# Designing a minibinder against a death-on-curing family toxin

The surface this binder covers is a patch of hydrophobic side chains on helices, bordered by loops with polar and charged residues. It belongs to a death-on-curing family toxin from a type II toxin-antitoxin system of Meiothermus sp., and the 92-residue binder meets it with its third and fourth helices.

Target sequence: MPSPNSKEKYWYRYRGYQYPTVAYVEILHEAVIKEAGGLPGIKDQGLLDSAMHAPVRAVGGEDLYPTFFAKVAALGYFIARNHPFADGNKRTSFAVMADVLEKNGYYLQWEVSTATLIMPLLAAGHLEISGLRFALLHGCDLDTADDSL

Starting binder: MSEDYEKLVELIREFVESKDPEVLEEIIEQLKKIKRDTDDDEDSDILQKFIDFFENLKNKLKKKDKKSDLKKYAQNAKVFIGYFDGKAEINR

Every structure and binding effect described here is predicted by computation, not measured. Each variant is compared with the baseline, the best design so far. Residues numbered above 100 are the target's, and the rest are the binder's.

## The hydrophobic patch and its rim

Would F53A with V79K strengthen the binder's grip? Phe53, on helix 3, rests against the target's Ser113, Thr114 and Leu117. Val79, on helix 4, touches Thr114, Ile118 and Ala135.

Prediction: No, the grip is far weaker, and no reliable complex emerges. Losing a ring and putting a charge on a mostly nonpolar surface could each be responsible.

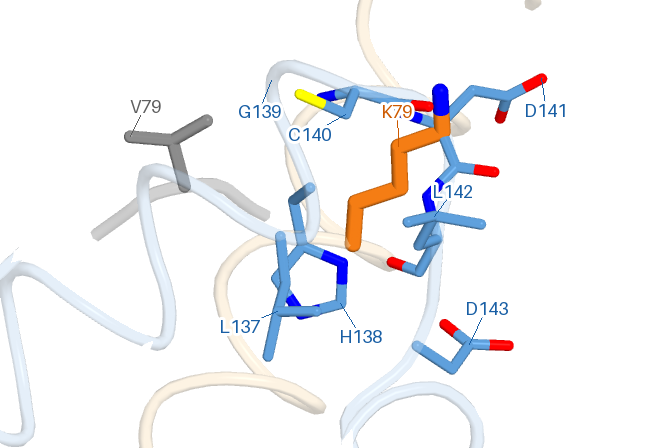
V79K laid onto the baseline's pose near the target's His138, Gly139 and Asp141, with the old side chain gray, the new one orange and target residues blue. Here and below, any dashes link polar atoms that lie close in one sampled model; the discussion ignores those that don't recur across predictions.

Is E42T with G86E beneficial, detrimental or neutral? Glu42 lies against the target's His126 and hydrogen-bonds to it, while Gly86 has no steady contact.

Prediction: Beneficial, and this becomes the baseline. Thr42 only grazes His126, Glu86 brushes Ser130, and the binder loses its Lys78–Asp143 salt bridge and Val79–Thr114 contact. These contacts do not explain the gain.

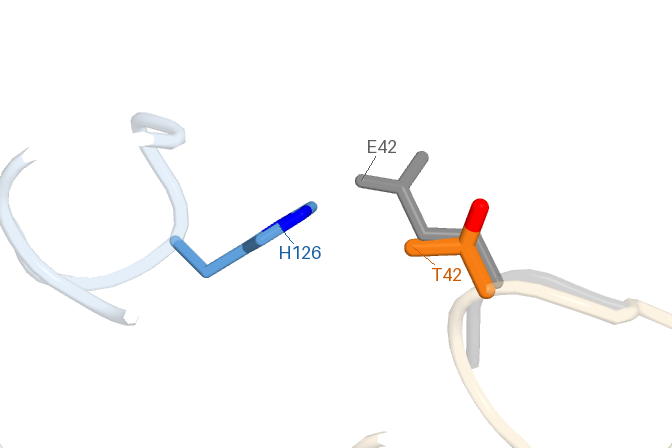
E42T beside the target's His126.

Is the F53N, N76L and F80M variant a poorer binder? Phe53 covers the target's Ser113, Thr114 and Leu117, Asn76 hydrogen-bonds to Thr114 and the Glu111 backbone, and Phe80 sits on Thr114, Leu117 and Ile118.

Prediction: Yes, far poorer, with no dependable placement. Two rings are gone and leucine's side chain cannot hydrogen-bond, so there are several possible causes.

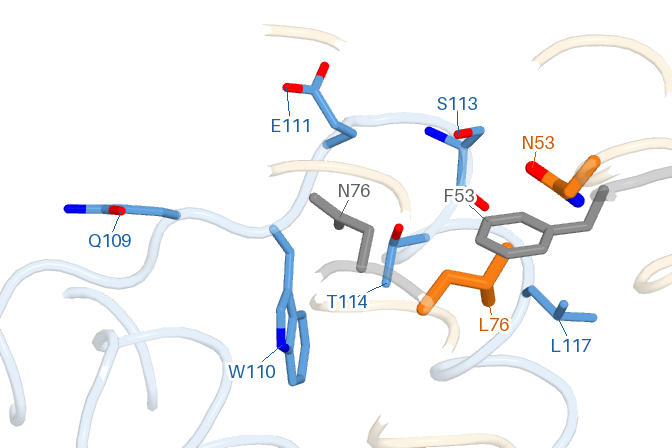
N76L and F53N laid onto the baseline's pose near the target's Glu111, Thr114 and Leu117.

Would F50M with K78M disrupt binding? Phe50 presses against the target's Leu117 and Leu121, and Lys78 leans on His138.

Prediction: Yes, severely, leaving the binder's position uncertain. Flexible methionine may cover the leucines less well than a rigid ring, though the change at 78 could also matter.

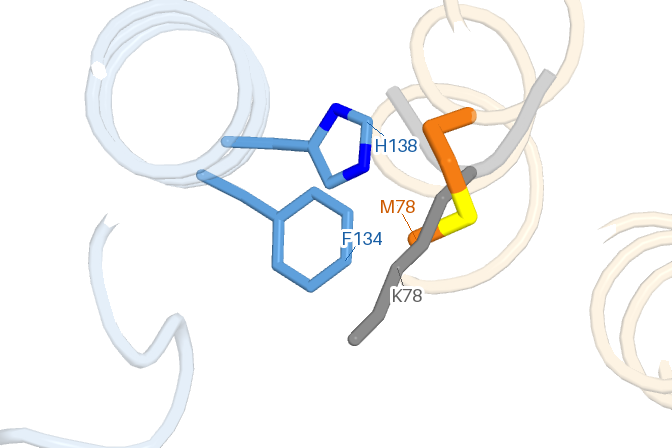
K78M near the target's Phe134 and His138.

Does F53Y with Q75R enhance binding? Phe53 contacts the target's Ser113, Thr114 and Leu117, and Gln75 hydrogen-bonds to the His138 backbone.

Prediction: No, binding is essentially unaltered, and the baseline stays. Tyr53 keeps a ring on Leu117 and hydrogen-bonds to Thr114, while Arg75 reaches Gln109 and forms a salt bridge with Asp141. The binder's Lys71 and Lys72 lose their salt bridges, which may offset those additions.

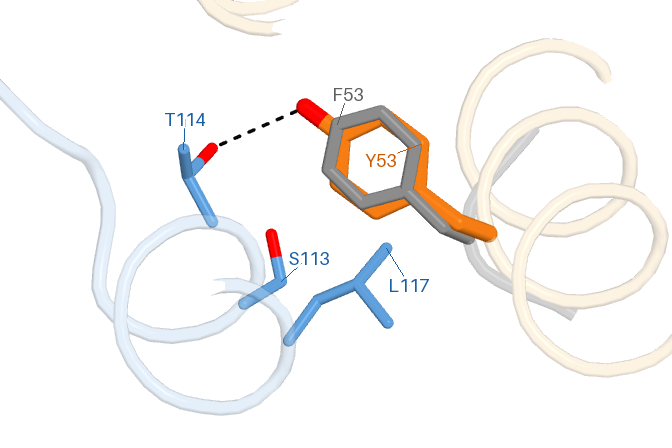
F53Y with the target's Ser113, Thr114 and Leu117.

Does F50I with F80M raise binding? Both phenylalanines touch the target's Leu117, with Phe50 extending to Leu121 and Phe80 to Thr114 and Ile118.

Prediction: It doesn't; it lowers it sharply, and no convincing complex forms. Both replacements are hydrophobic, which suggests that size and shape matter here as well.

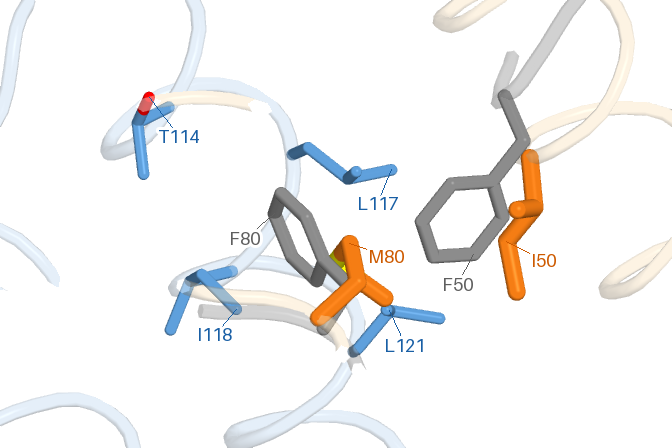
F80M and F50I by the target's Thr114, Leu117, Ile118 and Leu121.

## The flanks of helices 3 and 4

Would I46V, K71F and G82A tighten the grip? Ile46 nestles against the target's Leu121 and His126, Lys71 forms a salt bridge with Asp141, and Gly82 skims Phe134.

Prediction: No, they weaken it greatly, and the binding mode is unresolved. Shorter reach at 46, a lost charge at 71 or crowding at 82 could each contribute.

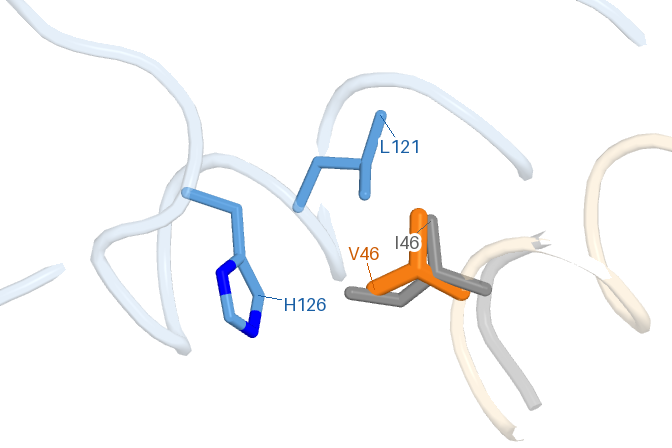
I46V near the target's Leu121 and His126.

Which label fits K60S with K71L: beneficial, detrimental or neutral? Lys60 lightly touches the target's Glu111 and Ser113, and Lys71 pairs with Asp141.

Prediction: Detrimental. Neither new residue holds a steady contact, and Phe53 slips off Thr114, although Thr42 and Val79 gain some packing. Removing positive charges near acidic target residues is a plausible cause.

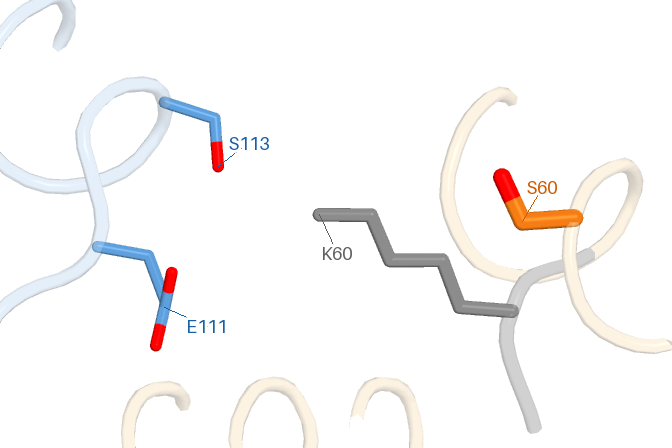
K60S near the target's Glu111 and Ser113.

## The aromatic contacts

Is the F80Y and Y83K variant a poorer binder? Phe80 lies over the target's Thr114, Leu117 and Ile118, and Tyr83 over Leu121, His126 and Leu127.

Prediction: Yes, much poorer, without a trustworthy docked structure. A hydroxyl at 80 may be hard to bury, and lysine at 83 swaps a broad ring for a charge beside two leucines.

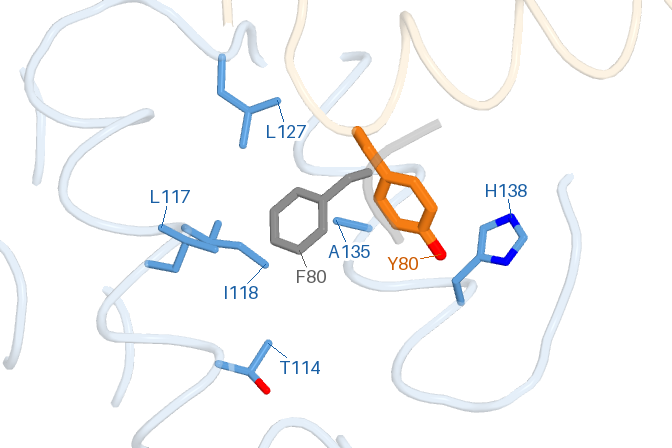
F80Y among the target's Thr114, Leu117, Ile118, Leu127, Ala135 and His138.

Would F50K with F53S disrupt binding? These rings share the target's Leu117, with Phe50 also on Leu121 and Phe53 on Ser113 and Thr114.

Prediction: Yes, drastically, and the binder finds no settled position. A charged chain and a small polar one probably leave the leucines poorly covered.

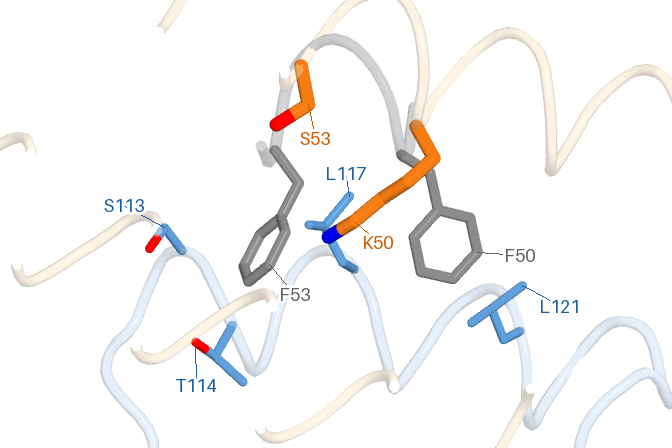
F50K and F53S by the target's Ser113, Thr114, Leu117 and Leu121.

Does F53L with I81V enhance binding? Phe53 spans the target's Ser113, Thr114 and Leu117, while Ile81 meets Phe134.

Prediction: No, it reduces binding. Val81 still meets Phe134, but Leu53 retains only Ser113. The lost coverage points to position 53, though the two effects are not separated.

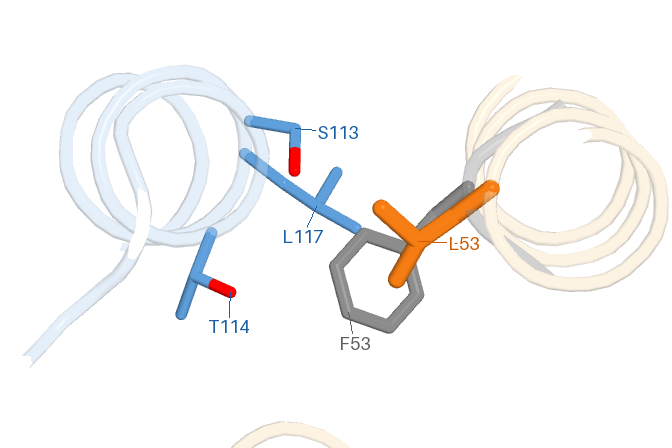
F53L with the target's Ser113, Thr114 and Leu117.

## Around Glu111, Thr114 and Asp141 of the target

Does Q75R with N76Q raise binding? Gln75 hydrogen-bonds to the backbone of the target's His138. Asn76 rests on Glu111 and hydrogen-bonds to its backbone and to Thr114.

Prediction: It does, by a large margin, and both replacements enter the baseline. Arg75 lies along Gln109 and Gly139 and forms a salt bridge with Asp141. Gln76 keeps asparagine's hydrogen bonds, adds one to the Gln109 backbone and touches Trp110.

The gain comes despite losing the Lys71 and Lys72 salt bridges and the Lys49–Leu117 contact. Since Q75R made no net difference alongside F53Y, glutamine's extra reach is a likely contributor, perhaps in concert with arginine.

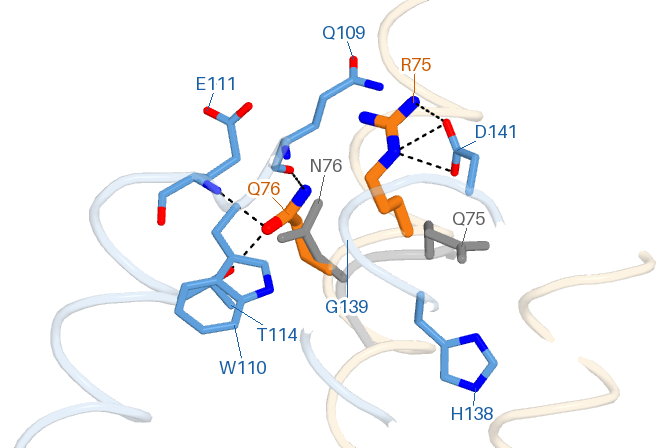
N76Q and Q75R with the target's Gln109, Trp110, Glu111, Thr114, Gly139 and Asp141.

Would F53Y, D65N and K67P strengthen the grip? Phe53 sits on the target's Ser113, Thr114 and Leu117. Asp65, in a loop, and Lys67, early in helix 4, have no steady target contact.

Prediction: Yes, they strengthen it, and all three are carried forward. Tyr53 preserves the packing and adds a hydrogen bond to Thr114, and Lys71 regains Asp141. Asn65 and Pro67 stay off the target but might help shape the start of the helix. Tyrosine was also in an earlier neutral variant, so it cannot take sole credit.

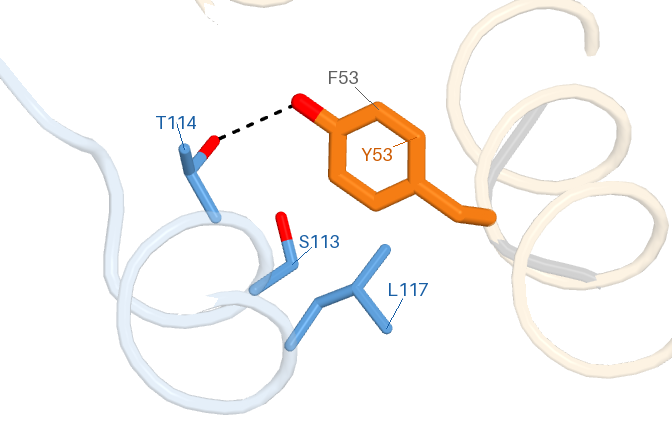
F53Y against the target's Ser113, Thr114 and Leu117.

## Along helix 4

Is the combination of T42E, V79I and F80L beneficial, detrimental or neutral? Thr42 grazes the target's His126, Val79 touches Ala135, and Phe80 covers Thr114, Leu117 and Ile118.

Prediction: Detrimental. Glu42 recovers its hydrogen bond to His126, and Ile79 spreads to Trp110, Thr114, His138 and Gly139. However, Leu80 and Tyr53 no longer pack against Thr114, Arg75 leaves Gly139, and the Lys71 salt bridge breaks. The altered shapes at 79 and 80 may unseat their neighbors.

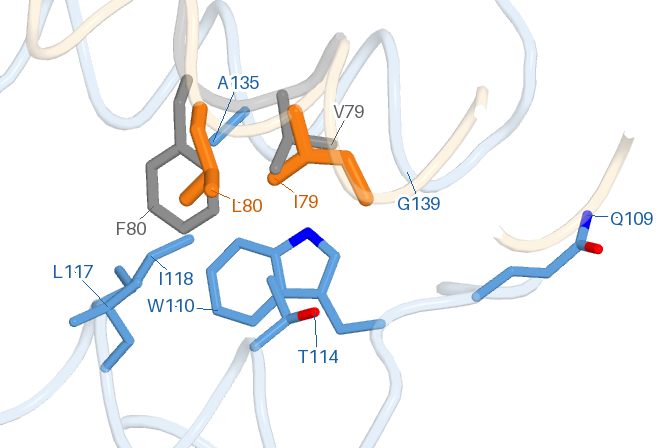
V79I and F80L among the target's Trp110, Thr114, Leu117, Ile118, Ala135 and Gly139.

Is the D69S and V79I variant a poorer binder? Asp69 has no steady target contact, and Val79 rests on the target's Ala135.

Prediction: Yes, far poorer. Ser69 stays clear of the target, while Ile79 again touches Trp110, Thr114, Ala135, His138 and Gly139. More contact need not mean a better fit: isoleucine may crowd this spot, although losing Asp69 could affect the binder's own fold.

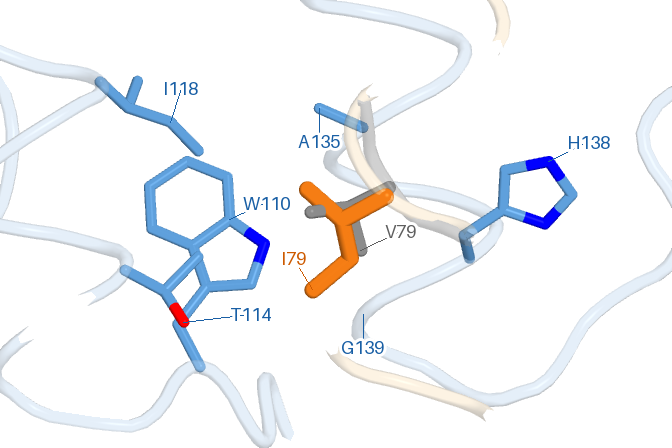
V79I among the target's Trp110, Thr114, Ile118, Ala135, His138 and Gly139.

Would Y53A, Q76N and E86F disrupt binding? Tyr53 covers the target's Ser113, Thr114 and Leu117, and Gln76 hydrogen-bonds to the Gln109 and Glu111 backbone. Both also bond to Thr114. Glu86 now lies against Glu128 and hydrogen-bonds to Ser130 and the Gly131 backbone.

Prediction: Yes, heavily, with no credible complex. The variant removes a ring, shortens an amide and eliminates a hydrogen-bonding carboxylate, any of which could be costly.

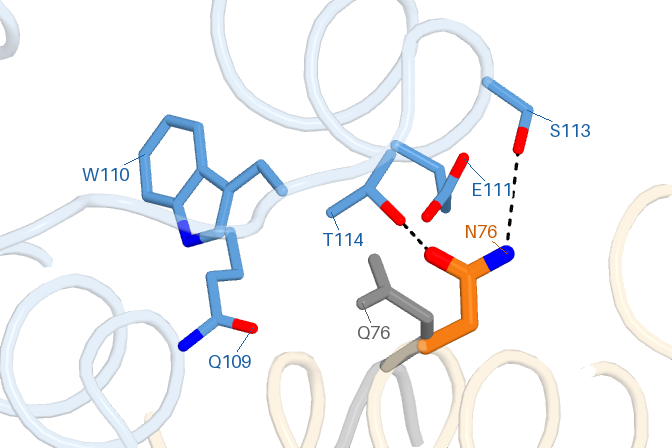
Q76N near the target's Gln109, Trp110, Glu111 and Thr114.

## What this target asks of a binder

The best design carries E42T, F53Y, D65N, K67P, Q75R, N76Q and G86E, and is predicted to bind far better than the starting binder.

Final sequence: MSEDYEKLVELIREFVESKDPEVLEEIIEQLKKIKRDTDDDTDSDILQKFIDYFENLKNKLKKKNKPSDLKKYARQAKVFIGYFDEKAEINR

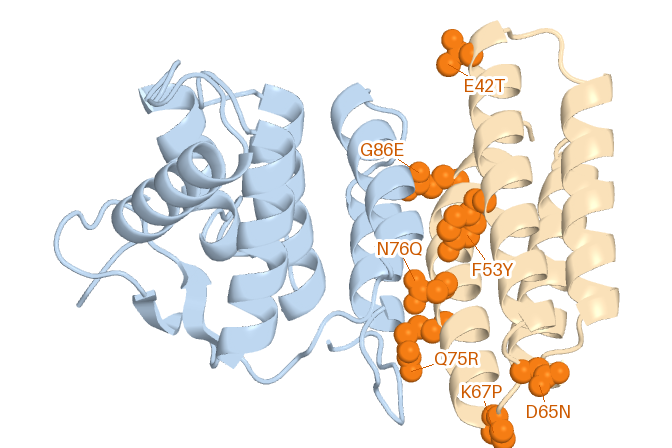
The final complex, with the target pale blue, the binder pale orange and side chains that differ from the start as orange spheres.

The predictions favor aromatic rings over the target's Leu117, Ile118 and Leu121: phenylalanine at binder positions 50 and 80, and tyrosine or phenylalanine at 53. Ile46, Ile81 and Tyr83 extend the packing, and Val79 fits beside Ala135.

At the rim, they favor Gln76 for the target's Gln109–Glu111 backbone and Thr114, positive charges at 71 and 75 for Asp141, and Glu86 for Ser130 and Gly131.

They argue against replacing those rings with aliphatic, small polar or charged side chains, putting isoleucine or lysine at 79, or making 71 hydrophobic. Because every variant combines replacements, each preference for a single position remains an inference.